# Edits to a minibinder against toluene-4-monooxygenase subunit gamma

The target was the gamma subunit of the toluene-4-monooxygenase hydroxylase component from Ectopseudomonas mendocina.

Target sequence: SAFPVHAAFEKDFLVQLVVVDLNDSMDQVAEKVAYHCVNRRVAPREGVMRVRKHRSTELFPRDMTIAESGLNPTEVIDVVFEE

Starting binder sequence: SDEEKVKLIYKLLSDEEKYEENPDIYDKLDQEIIEEINKIFKENGKPFDDESREELPDVQINGSFKGVPDSIKEILKKVFDKIYEIVKKFLGIN

Backbone model:
């Protein structure tokens, strides 16, 4: 089921609207967001990408799904590198 | 108004359809913007990964500078003014 989020990718200067799936894990969400940012405004890098509610101090577990997260459609998330 | 300029610029910069039509122009535009952001932060004594830089996406989210801490608002306005100049140059807007 389609689920829109606004995503702020680490080091990007833009927020992008990205359509993910209710059953996507946070790892899958991060990869879908990265597709719109990496090799455009952000250089590729190695490392684990994590997802959080915008400006939250807590990261969603990597295997948590959107459905399990309590996020609402159109909500703002961050994608950050763990380290 | 500053609010209208912010909304226009971010709408143009995030337009995926326009990107797909001419990705080379948008890639050059994005790189020039990145270079100028880094330059302005350096000129104001801020390292590349300074937390003040993280407020740039919030300007887009809010559509204005009203939520920006006063201590960094002038820096971010300088950044936005430069972004506006660059977009006008590359995309031919007025």
């Amino acid at each position: 089921s389609a689920f829109p989020v606004h995503a702020a990718f680490e080091k990007d200067f833009l927020v992008q609207l990205v359509v993910v799936d209710l059953n996507d894990s946070m790892d899958q969400v991060a990869e879908k967001v990265a597709y719109h940012c990496v090799n455009r405004r952000v250089a590729p890098r190695e490392g684990v990408m994590r997802v959080r509610k915008h400006r939250s101090t807590e990261l969603f577990p990597r295997d948590m799904t959107i459905a399990e997260s309590g996020l609402n459609p159109t909500e703002v998330i961050d994608v950050v590198f763990e380290e | 108004s500053d609010e209208e300029k912010v909304k226009l610029i971010y709408k143009l910069l995030s337009d995926e359809e326009k990107y797909e039509e001419n990705p080379d122009i948008y890639d050059k535009l994005d790189q020039e913007i990145i270079e100028e952001i880094n330059k302005i932060f350096k000129e104001n004594g801020k390292p590349f990964d300074d937390e003040s830089r993280e407020e740039l996406p919030d300007v887009q989210i809010n559509g204005s500078f009203k939520g920006v801490p006063d201590s960094i608002k002038e820096i971010l306005k300088k950044v936005f003014d430069k972004i506006y100049e660059i977009v006008k140059k590359f995309l031919g807007i007025n």

All structures and binding effects described here were predicted by computation, and none was measured.

## Trial 1: Y10S, S14F, Q31D, D49N

With Y10S, S14F, Q31D and D49N, predicted binding was weaker, so the starting sequence remained the working design. In binder helix 1, Tyr10 and Ser14 had grazed target Leu14, while Gln31 in helix 3 had hydrogen-bonded to the backbone of target Arg40. The variant could not be placed reliably, leaving the cause unresolved.

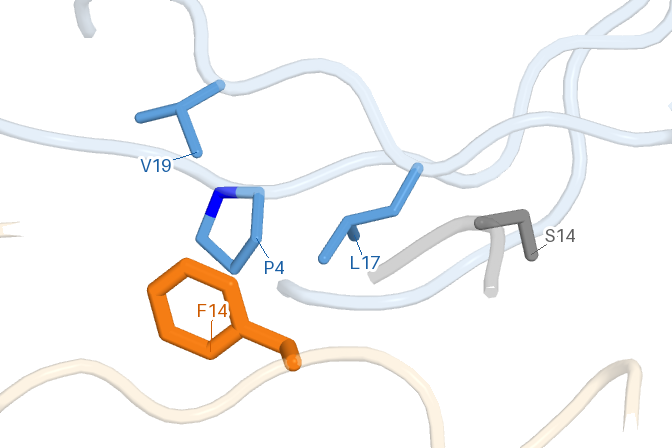
S14F near target Pro4, Leu17 and Val19, with the old binder overlaid on the new pose (old side chain gray, new orange, target residues blue). Only one of the repeated predictions is pictured each time, with dashes for its possible hydrogen bonds; the discussion ignores those that don't recur across predictions.

## Trial 2: S14H, D30L, F48Q

The variant carrying S14H, D30L and F48Q was expected to be a weaker binder and was dropped. Asp30, in binder helix 3, had formed a salt bridge with target Arg41. Leucine cannot pair with that charge, which may have contributed, although the new binding geometry was uncertain.

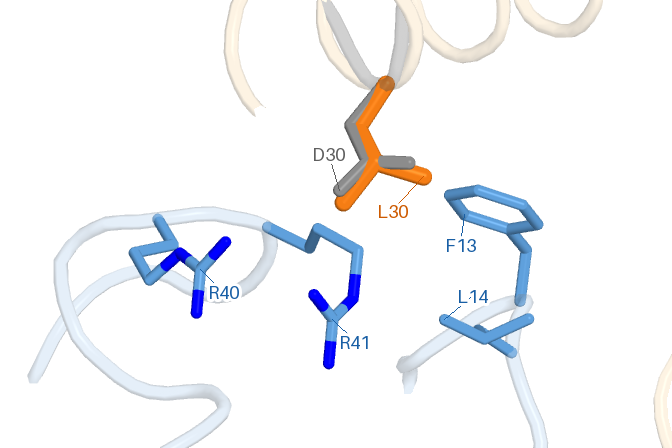
D30L near target Phe13, Leu14, Arg40 and Arg41, with the old binder overlaid on the new pose.

## Trial 3: I34Y, E54S, Q60M, I61Y

I34Y, E54S, Q60M and I61Y left predicted affinity about the same and were not kept. Binder Tyr34 still lay against target Phe13 but no longer against Arg41. In binder helix 4, Ser54 preserved a hydrogen bond from its backbone to target Arg55. Met60 exchanged glutamine's contacts with target Val15 for packing against Leu14, and Tyr61 reached target His6 instead of His54. Gains and losses may have cancelled.

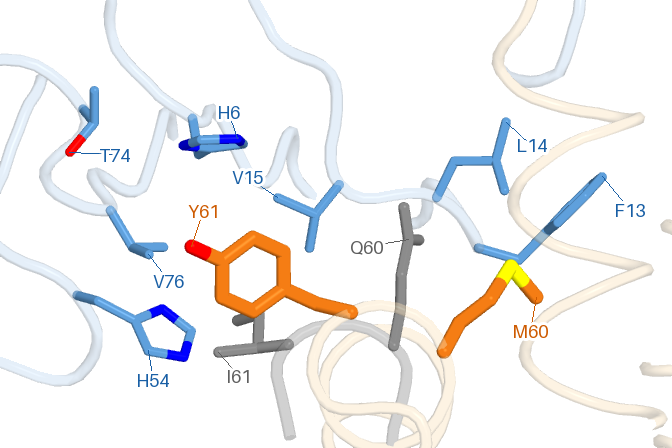
I61Y and Q60M with target His6, Leu14, Val15, His54 and Val76.

## Trial 4: S14T, Q31E, I61S

The modelled interaction got weaker after S14T, Q31E and I61S, which were discarded. Binder Ile61 had rested against target Val15, His54 and Val76. A small, polar serine would probably cover this patch poorly, but no dependable arrangement emerged, and the other edits could also have mattered.

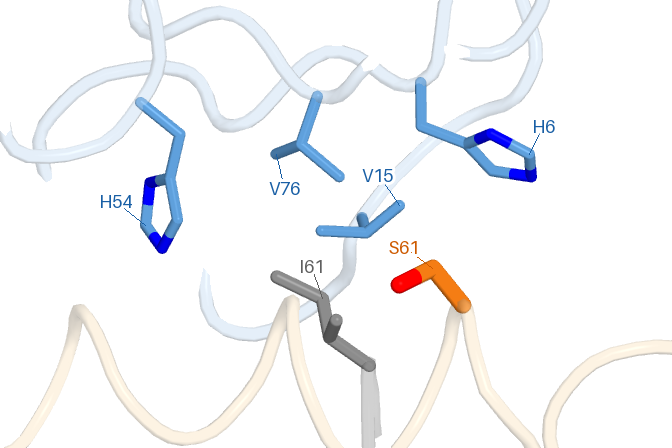
I61S with target His6, Val15, His54 and Val76.

## Trial 5: D27E, Q60I

Predicted binding was essentially unchanged by D27E and Q60I, and the working design stood. Position 27, in binder helix 3, lost only a glancing contact with target Arg40. Binder Ile60 gave up the hydrogen bond to the target Val15 backbone but lay against both Leu14 and Val15, suggesting that nonpolar contact could compensate.

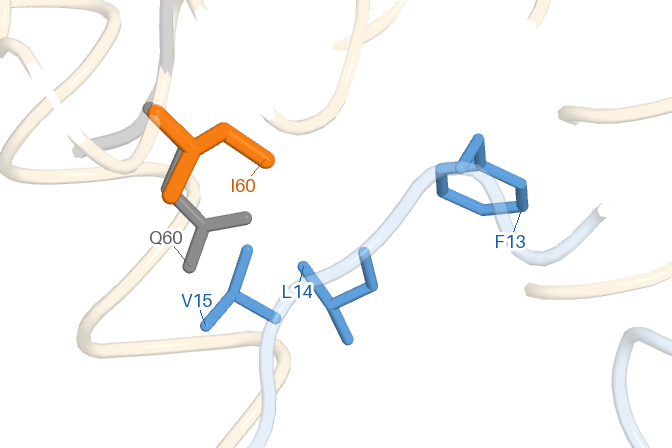
Q60I with target Phe13, Leu14 and Val15.

## Trial 6: Y10M, D30K, D49N, I61K

Combining Y10M, D30K, D49N and I61K gave lower predicted affinity, and the set was rejected. The complex was too uncertain for new contacts to be read. Plausibly, binder Lys30 repelled target Arg41, the former partner of Asp30, while Lys61 brought a charge to the target's largely nonpolar patch around Val15 and Val76.

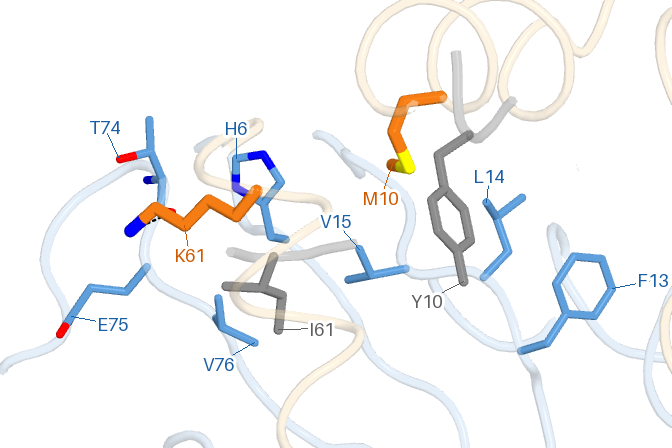
I61K and Y10M with target His6, Leu14, Val15 and Val76.

## Trial 7: Y19D, Q60M

The Y19D and Q60M variant was roughly level with the working design by the score and was not adopted. In binder helix 2, Asp19 replaced tyrosine's packing against target Arg40 with a salt bridge and hydrogen-bonded to target His36. Binder Glu16 lost its own bridge to Arg40, so one acid may simply have displaced another. Binder Met60 again shifted from target Val15 to Leu14, and binder Ser14 gained hydrogen bonds with target Gln16 and Leu17.

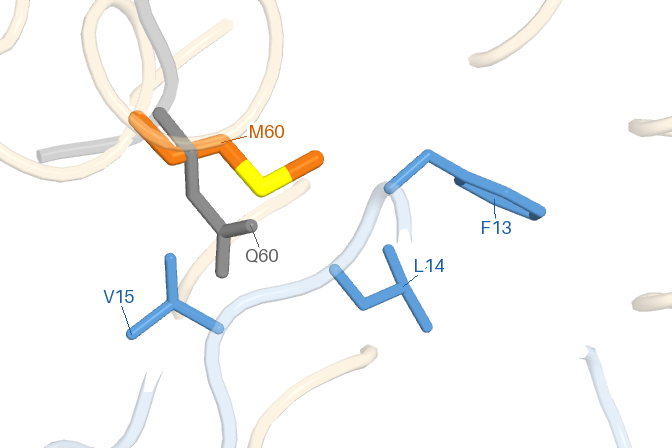
Q60M with target Phe13, Leu14 and Val15.

## Trial 8: P57R, D58E, G67N

With P57R, D58E and G67N, predicted binding was far stronger, and this variant became the working design. Pro57, in binder helix 4, had scarcely reached the target. Arg57 lay against target Ala8, Phe13 and Val15 and hydrogen-bonded to the Phe9 backbone, a combination suited to its long stem and polar tip. Nearby, binder Arg53 gained contacts with target Lys11 and Asp12.

Binder Glu58 kept aspartate's bonds to target His54 and Arg55, and loop residue Asn67 made no lasting contact. P57R, which also removed a poor helix former, was thus the likeliest cause, though it was not tested alone.

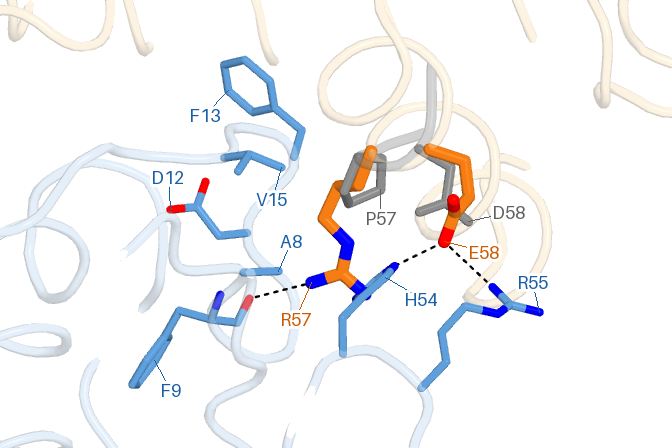
P57R and D58E with target Ala8, Phe9, Phe13, Val15, His54 and Arg55.

## Trial 9: Q31Y, I34Q

Q31Y and I34Q made little difference to predicted affinity and were not carried forward. Binder Tyr31 lost the hydrogen bond to the target Arg40 backbone, and Gln34 held target Phe13 but not Arg41. Binder Arg53 and Arg57 also lost contacts, perhaps offset by new ones from binder Glu20, Phe48 and Asp50.

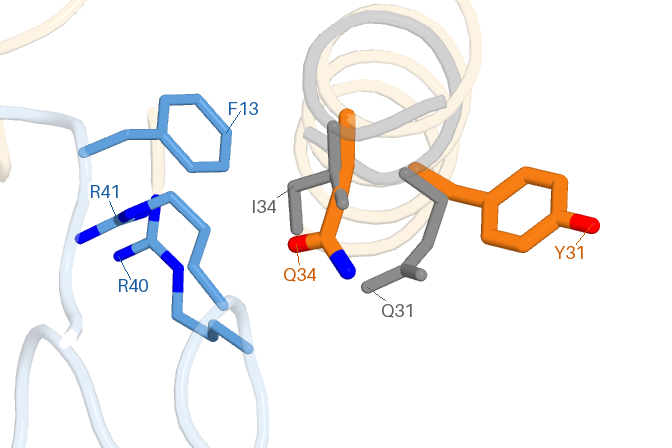
I34Q and Q31Y with target Phe13, Arg40 and Arg41.

## Trial 10: Y10N, E58V

The modelled interaction got stronger after Y10N and E58V, and both entered the working design. Binder Tyr10 had by then engaged target His6 and Val15; the smaller Asn10 instead hydrogen-bonded to the Val15 backbone. Binder Val58 gave up the hydrogen bond to target His54 and the salt bridge to Arg55. The new backbone bond may have helped, but the contacts did not readily explain a net gain.

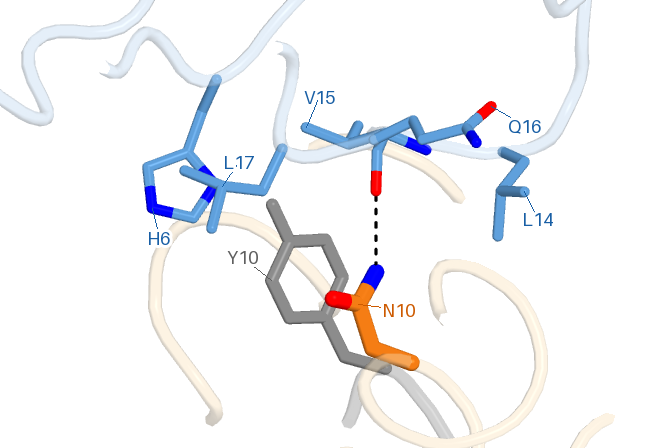
Y10N with target His6, Leu14, Val15, Gln16 and Leu17.

## Trial 11: Q31E, R57K, I61M

Predicted affinity was much lower with Q31E, R57K and I61M, which were discarded. Binder Lys57 retained arginine's hydrogen bonds to the backbone of target Phe9 and Asp12, and Met61 kept isoleucine's partners. The visible losses lay elsewhere: binder Glu31 lacked the bond to the target Arg40 backbone, Glu16 released target Gln16 and Arg40, and Asn10 released target Val15. These may have outweighed new bonds from binder Leu13 and Ser14.

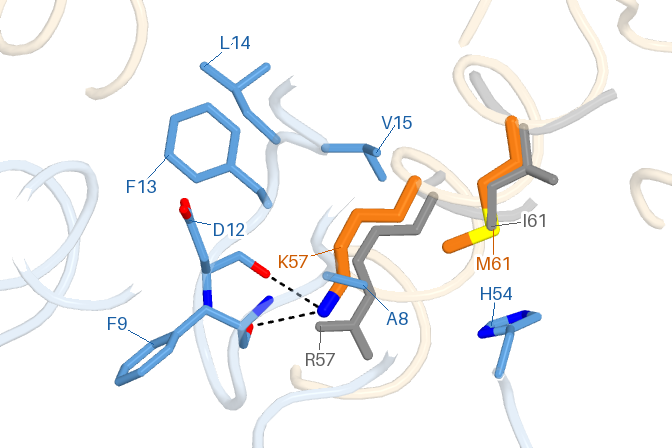
R57K and I61M with target Phe9, Asp12, Phe13, Val15 and His54.

## Trial 12: R57K, Q60I

The R57K and Q60I variant was far inferior by the score and was set aside. Lys57 again kept the backbone bonds, but binder Ile60 lost those that glutamine made to target Phe13 and Val15, and binder Arg53 lost contacts with target Lys11 and Asp12.

Because Q60I had been tolerated in trial 5, suspicion fell on R57K, shared with trial 11. Arginine's flat guanidinium group may fit the target backbone better, although the contacts did not show this and Gln60 may have become more important since trial 5.

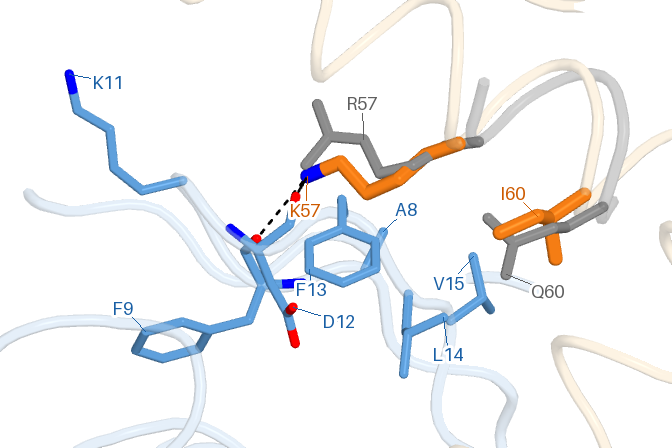
R57K and Q60I with target Phe9, Asp12, Phe13, Leu14 and Val15.

## Trial 13: R53D, E54W, Q60W

R53D, E54W and Q60W made predicted binding much weaker and were rejected. On binder helix 4, Arg53 had bonded to the target backbone at Lys11, Gln60 had done so at Phe13 and Val15, and Glu54 had paired with target Arg55. Losing these polar groups while adding bulky rings could have disrupted the fit, but the variant's position on the target was unreliable.

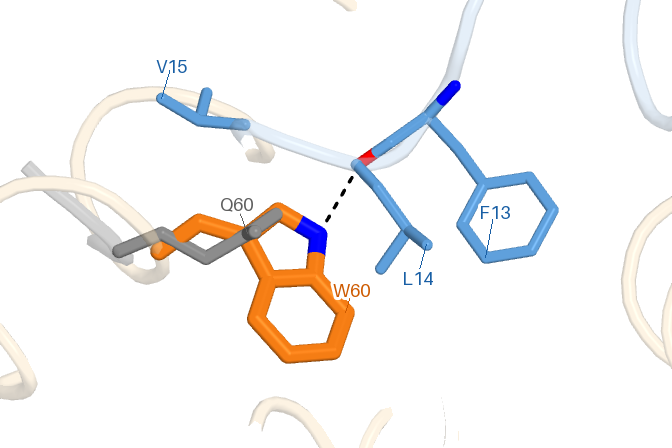
Q60W with target Phe13, Leu14 and Val15.

## Trial 14: N10M, D24E, V58E, D81G

The variant carrying N10M, D24E, V58E and D81G was expected to be a stronger binder and became the working design. Binder Met10 traded asparagine's hydrogen bond for packing against target Val15, and Glu58 restored the bonds to target His54 and Arg55. Binder Ser14, Arg57 and Gln60 gained contacts with target Leu17, Ala8 and Leu14, respectively. Positions 24 and 81, in binder helices 3 and 5, made no lasting contact, so Met10 and Glu58 were the more plausible contributors.

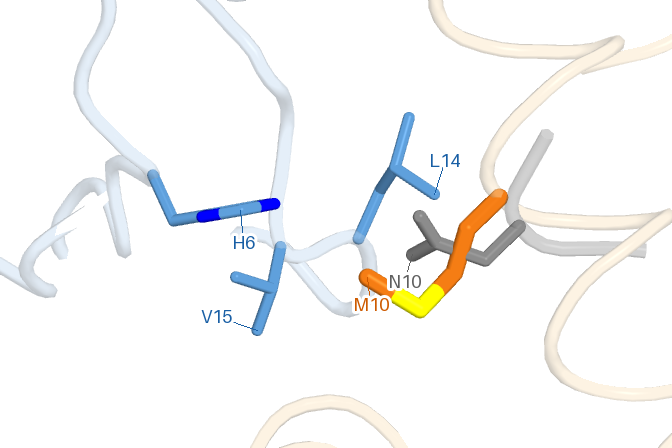
N10M with target His6, Leu14 and Val15.

## The resulting design: Y10M, D24E, P57R, D58E, G67N, D81G

Trial 14 gave the best design overall, with a confidently modelled interface and far higher predicted affinity than the start.

Final binder sequence: SDEEKVKLIMKLLSDEEKYEENPEIYDKLDQEIIEEINKIFKENGKPFDDESREELREVQINGSFKNVPDSIKEILKKVFGKIYEIVKKFLGIN

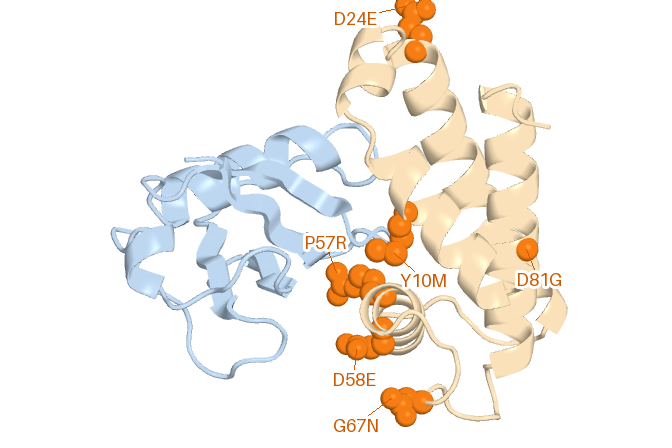
The final complex, with the target pale blue, the binder pale orange and side chains differing from the start as orange spheres.

The predictions favored a binder that covered the target's Phe13, Leu14 and Val15 loop with nonpolar surface while hydrogen-bonding to the nearby backbone. Binder Arg57 and Gln60 did both, supported by Arg53 and by hydrophobic side chains at 10, 13, 33, 34, 37, 56 and 61. Around this core, acids at binder positions 16, 30, 50 and 54 paired with target Arg40, Arg41, Lys11 and Arg55. Positions 10 and 58 seemed flexible, since improved designs carried tyrosine, asparagine or methionine at the former and glutamate or valine at the latter.

The predictions disfavored variants with lysine at binder position 57, serine or lysine at 61, leucine or lysine at 30, an acid at 31, or the combination of Asp53, Trp54 and Trp60. Because every trial combined edits, these preferences remained inferences.